The target was the BRCT domain of DNA ligase from Nautilia profundicola.

Target sequence: VQKTPFTGKTVVLTGTMSKPRSEIKKMLEDMGAKVSSSVSKKTDFVIYGEDAGSKYDKAKKLGVNLLSEDDMWKMLKEGK

Starting nanobody, numbered sequentially along the chain: QVQLVESGGGLVQAGGSLRLSCAASGSTSGINNMGWYRQAPGKERELVAAIFRNKGITYYADSVKGRFTISRDNAKNTVYLQMNSLKPEDTAVYYCAAQLPYRPGKYWGQGTQVTVSS

All structures and binding outcomes described here were computed from modeled complexes rather than measured.

## Design 1: Y102D

Grafting Y102D onto CDR3 of the starting nanobody improved its predicted grip on the target, and this design became the reference. Tyr102 had only grazed target Lys60, and Asp102 did the same. A negative charge near that lysine may have been favorable, but no new contact accounted for the gain.

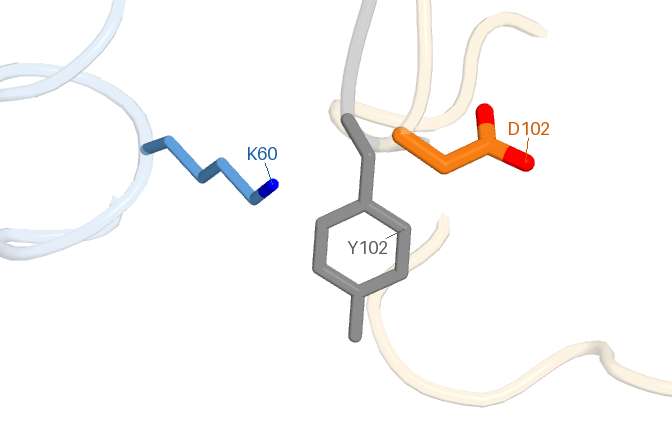
Y102D near target Lys60, with the old side chain in gray, the new one in orange and target residues in blue. Dashes in these pictures mark polar contacts in a single prediction; a bond that most other predictions lack is treated as absent in the text.

## Design 2: N33F

The N33F variant was predicted to bind about as strongly as the reference and was not kept. In CDR1, Asn33 had hydrogen-bonded to the backbone of target Leu66, whereas Phe33 merely brushed target Asp71. Binder Asn32 also lost its contacts with target Val64, Asn65 and Leu66. A new hydrogen bond from binder Gln99 to the Leu66 backbone may have compensated.

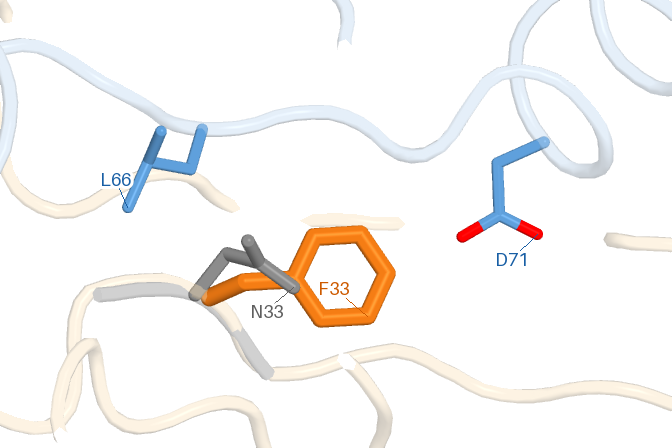
N33F with target Leu66 and Asp71.

## Design 3: F52Q

For predicted binding, F52Q in CDR2 was very harmful, and it was discarded. Phe52 had rested against target Phe45, Asn65 and Leu67, a largely hydrophobic strand surface. Gln52 could not be placed reliably in the model. A flexible polar amide was presumably a poor replacement for an aromatic ring on this patch.

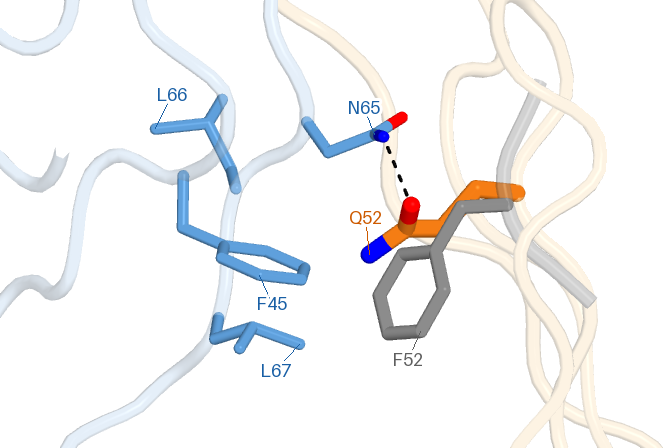
F52Q with target Phe45, Asn65, Leu66 and Leu67.

## Design 4: Y59F

The predicted effect of Y59F in CDR2 was that binding became neither stronger nor weaker, so Tyr59 stayed. The tyrosine had lain against target Pro5, Met75 and Gly79 and hydrogen-bonded to the Gly79 backbone. Phe59 lost that bond but kept the packing and extended it to target Glu78, suggesting that the ring mattered more than the hydroxyl.

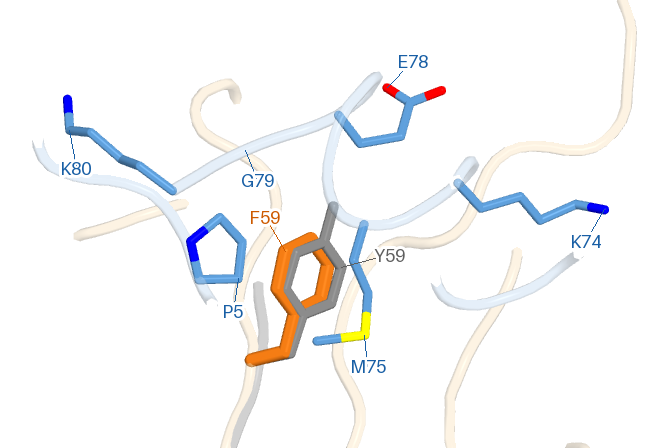
Y59F with target Pro5, Met75, Glu78 and Gly79.

## Design 5: I57N

Introducing I57N into CDR2 of the reference loosened its modeled grip, and the substitution was dropped. Ile57 had leaned on target Phe45, while Asn57 made no lasting contact, and binder Lys55 lost its hydrogen bond to the target Lys42 backbone. Binder Phe52 and Arg53 gained contacts with target Met75 and Asn65, respectively, but these apparently did not make up for the lost nonpolar cover on Phe45.

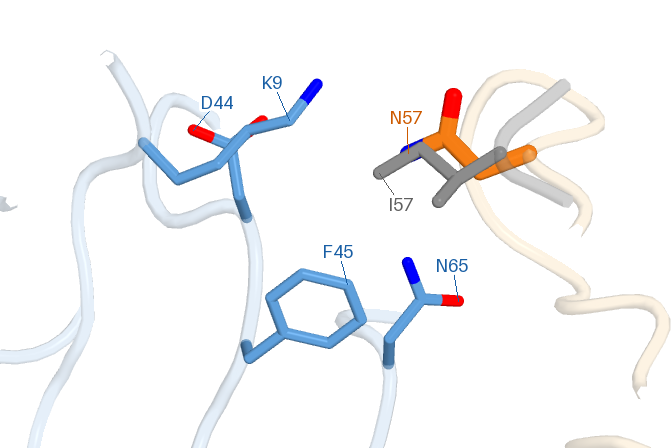
I57N with target Asp44, Phe45 and Asn65.

## Design 6: P104L

The P104L variant was expected to bind about as well as the reference and was not adopted. Pro104 in CDR3 had sat against target Tyr48. Leu104 contacted both Tyr48 and target Tyr56, and its backbone hydrogen-bonded to Tyr48. These additions brought no clear benefit, possibly because the loop gave up the rigidity of proline.

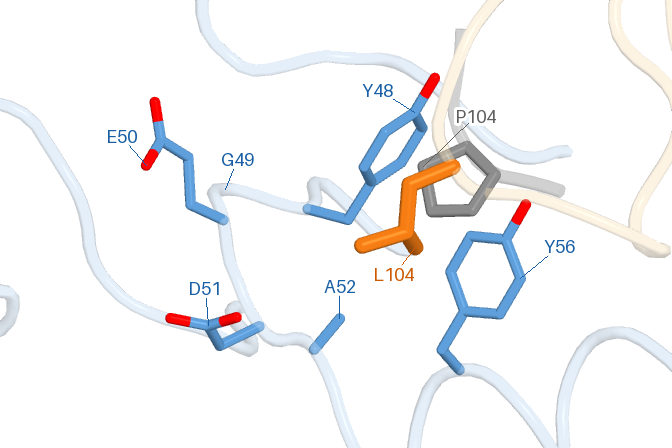
P104L with target Tyr48, Ala52 and Tyr56.

## Design 7: P104I

In the predictions, P104I was inconsequential for binding, and Pro104 was again retained. Ile104 reached beyond the proline's contact with target Tyr48 to target Ala52 and Tyr56. Together with the leucine result, this suggested that the site accepted several nonpolar side chains without rewarding extra bulk.

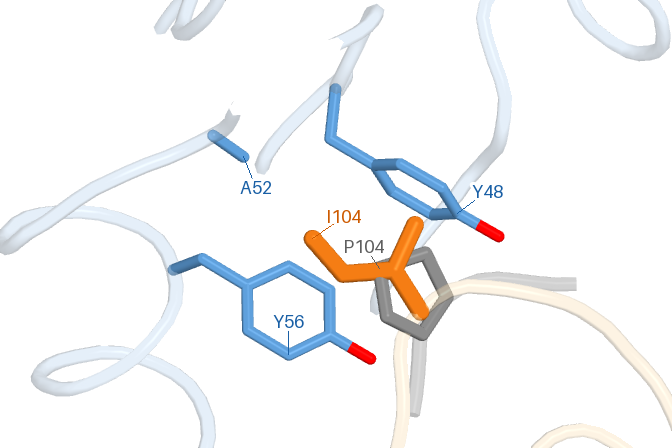
P104I with target Tyr48, Ala52 and Tyr56.

## Design 8: P101A

The computed effect of P101A in CDR3 was stronger binding, and this design, which also carried Y102D, became the reference. Ala101 lay against target Lys60 as Pro101 had. The gains appeared elsewhere, with binder Tyr37 settling against target Asp71 and binder Gln99 against target Leu66. Removing the proline ring may have let the loop seat more comfortably.

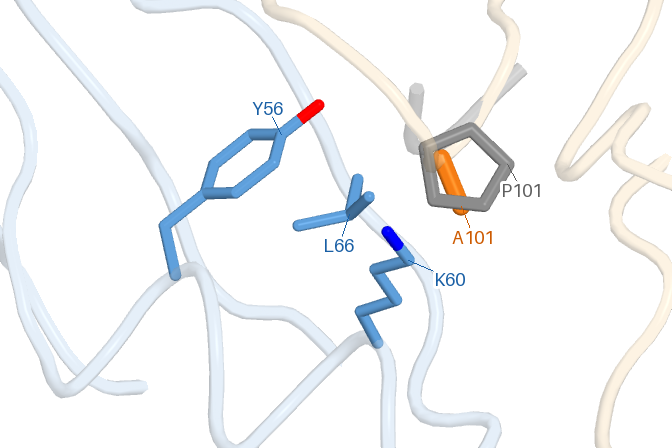
P101A with target Tyr56, Lys60 and Leu66.

## Design 9: G105N

Adding G105N to the reference greatly loosened its predicted grip, so Gly105 was kept. The backbone of this CDR3 glycine had hydrogen-bonded to target Tyr48, but Asn105 held no stable contact. Binder Asn32 and Asn33 also lost contacts along target Val64 to Leu66, although binder Ile57 gained one with target Lys9. Glycine probably allowed a close approach or a backbone shape that asparagine could not match.

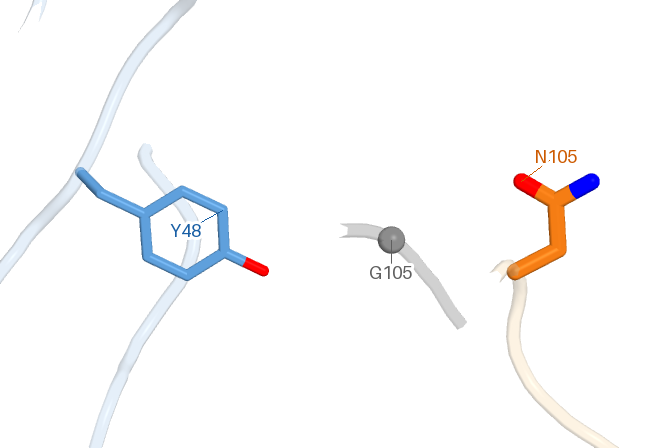
G105N with target Tyr48.

## Design 10: K55G

The K55G variant was predicted to bind less strongly and was set aside. Lys55 in CDR2 had formed a salt bridge with target Asp44 and a hydrogen bond to the backbone of target Lys42. Gly55 made neither, consistent with a need for a long, positively charged side chain to reach this target loop.

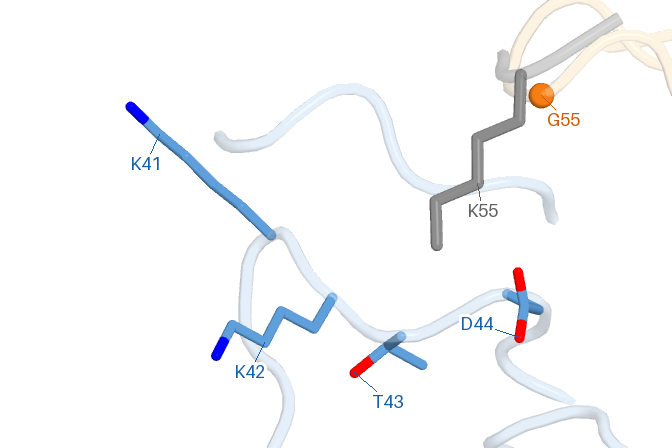
K55G with target Lys42 and Asp44.

## Design 11: R103F

For modeled binding, R103F in CDR3 was highly detrimental, and it was not carried forward. The Arg103 backbone had hydrogen-bonded to target Tyr56, which Phe103 scarcely reached. Binder Gln99 also lost its bond to Tyr56, and binder Asn32 and Tyr37 lost contacts with target Val64 and Asp71, respectively. Because the arginine had bonded through its backbone, the penalty probably reflected a shifted loop.

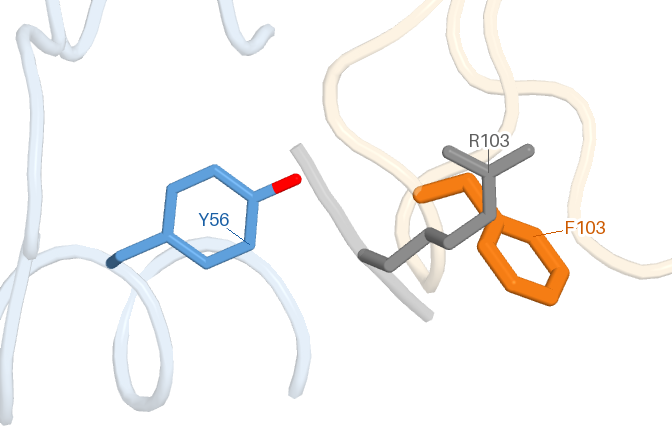
R103F with target Tyr56.

## Design 12: N54L

The predicted effect of N54L in CDR2 was weaker binding, and the reference stood. Leu54 preserved the backbone hydrogen bond that Asn54 had made to target Asn65 and added packing with target Val64. However, binder Lys55 lost its bond to the target Lys42 backbone, and binder Asp62 lost its backbone bond with target Glu78. The branched hydrophobic side chain may have disturbed the neighboring lysine.

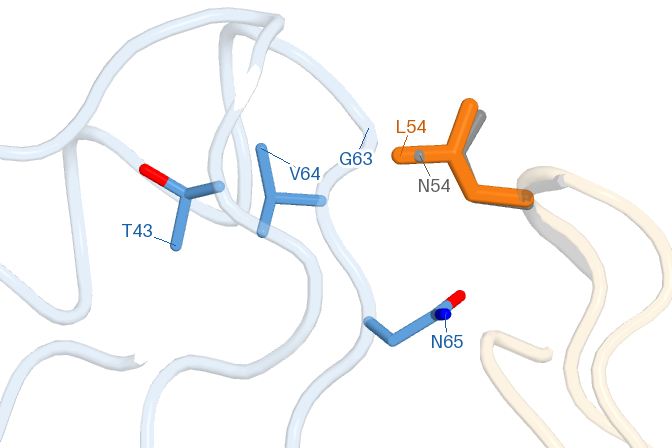
N54L with target Val64 and Asn65.

## Design 13: F52W

Grafting F52W onto the reference tightened its predicted grip, and this design became the new reference. Trp52 retained the phenylalanine's contacts with target Phe45, Asn65 and Leu67, reached target Met75, and hydrogen-bonded to the backbone of target Leu66. The indole offers both a broader ring and an NH donor, which plausibly suited a hydrophobic patch bordered by exposed backbone. The F52Q result had suggested that polarity without a ring was insufficient.

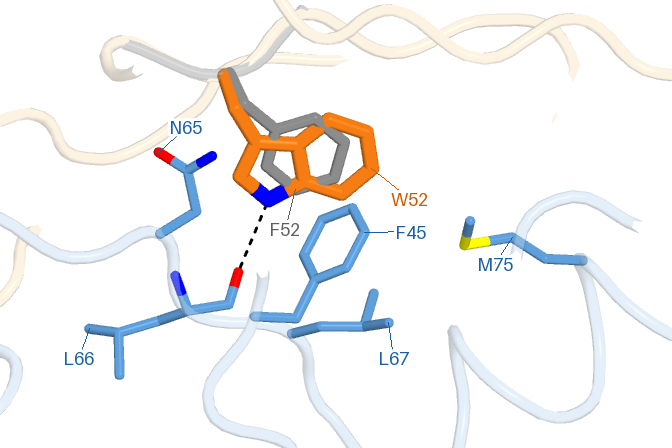
F52W with target Phe45, Asn65, Leu66, Leu67 and Met75.

## Design 14: L100S

The L100S variant was computed to bind about as strongly as the reference and was not retained. Both Leu100 and Ser100 in CDR3 made only glancing contact with target Tyr56, so this side chain seemed to contribute little. Binder Asp102 gained a salt bridge with target Lys60, and binder Glu46 lost contact with target Glu78, with no evident net effect.

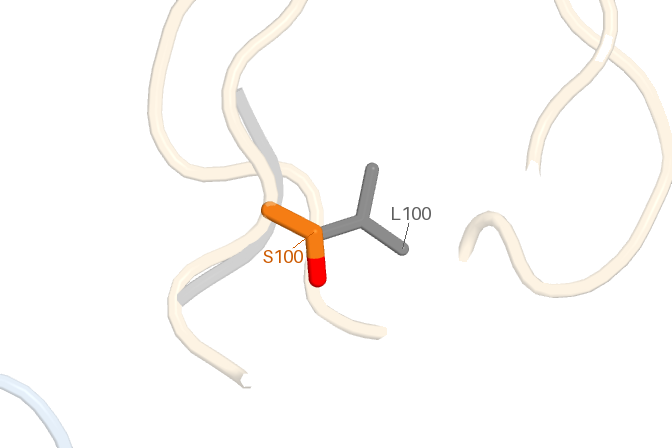
L100S, with no target residue close enough to be drawn.

## Design 15: N54K

For predicted binding, N54K made little difference, and Asn54 remained. Lys54 kept the backbone hydrogen bond to target Asn65 and touched target Gly63. Binder Asp62 lost its backbone bond with target Glu78, as it had with N54L, so that loss alone was unlikely to explain the leucine penalty. Here binder Lys55 kept its bond to target Lys42, suggesting that a flexible polar neighbor was easier to accommodate.

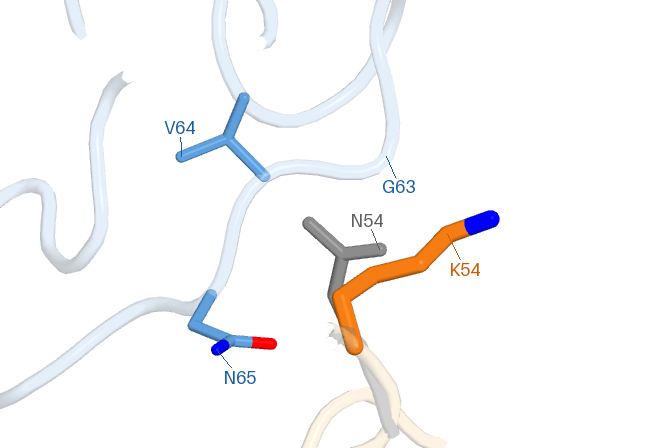
N54K with target Gly63, Val64 and Asn65.

## Design 16: K55G

Made this time on the Trp52 reference, K55G was again predicted to weaken binding, and it was rejected. Gly55 lacked the lysine's salt bridge to target Asp44 and its hydrogen bond to the target Lys42 backbone. Binder Glu46 and Asp62 also lost contacts around target Glu78 and Gly79. The larger ring at position 52 evidently did not make Lys55 dispensable.

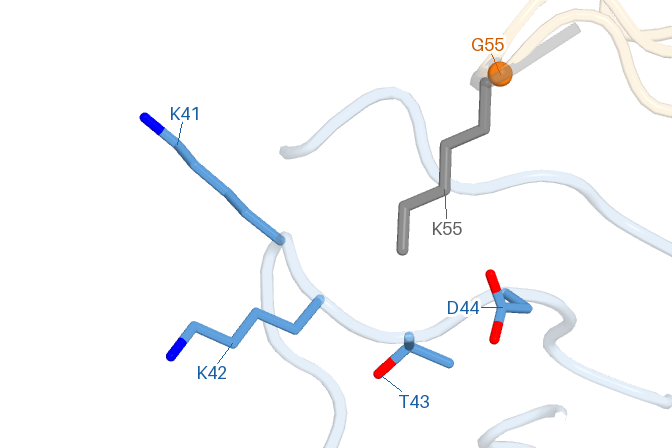
K55G in the Trp52 background, with target Lys42 and Asp44.

## The final design and the target's preferences

The best design overall was design 13, which combined F52W, P101A and Y102D. Its interface was modeled with confidence, and it was predicted to bind far better than the starting nanobody.

Final sequence: QVQLVESGGGLVQAGGSLRLSCAASGSTSGINNMGWYRQAPGKERELVAAIWRNKGITYYADSVKGRFTISRDNAKNTVYLQMNSLKPEDTAVYYCAAQLADRPGKYWGQGTQVTVSS

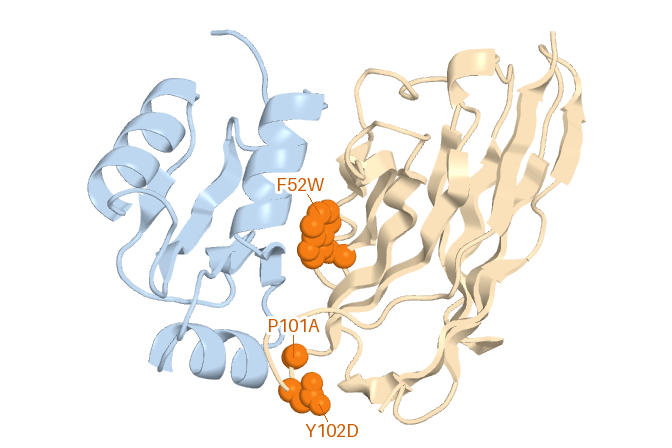
The final complex, with the target in pale blue, the binder in pale orange and the side chains that differ from the start as orange spheres.

The predictions favored hydrophobic cover from CDR2 over target Phe45, Leu67 and Met75. This meant a large aromatic at binder position 52, preferably tryptophan with its bond to the Leu66 backbone, and a nonpolar residue such as isoleucine at 57. Tyrosine or phenylalanine served at 59. Beside this patch, lysine at 55 was favored opposite target Asp44, and asparagine or lysine was preferred to leucine at 54.

At target Tyr48 and Tyr56, the predictions favored preserving the CDR3 backbone hydrogen bonds, with arginine at binder position 103 and glycine at 105. Near target Lys60, alanine was preferred to proline at 101 and aspartate to tyrosine at 102. Positions 33, 100 and 104 tolerated the replacements tried. Binder Gln99 bonded to both target tyrosines, and binder Tyr37 and Lys106 engaged target Asp71, but these positions were not varied.

The changes to avoid, according to the models, were polar amides at binder positions 52 and 57, removal of the Lys55 side chain, and CDR3 substitutions such as R103F and G105N that broke the backbone bonds to the target's tyrosines.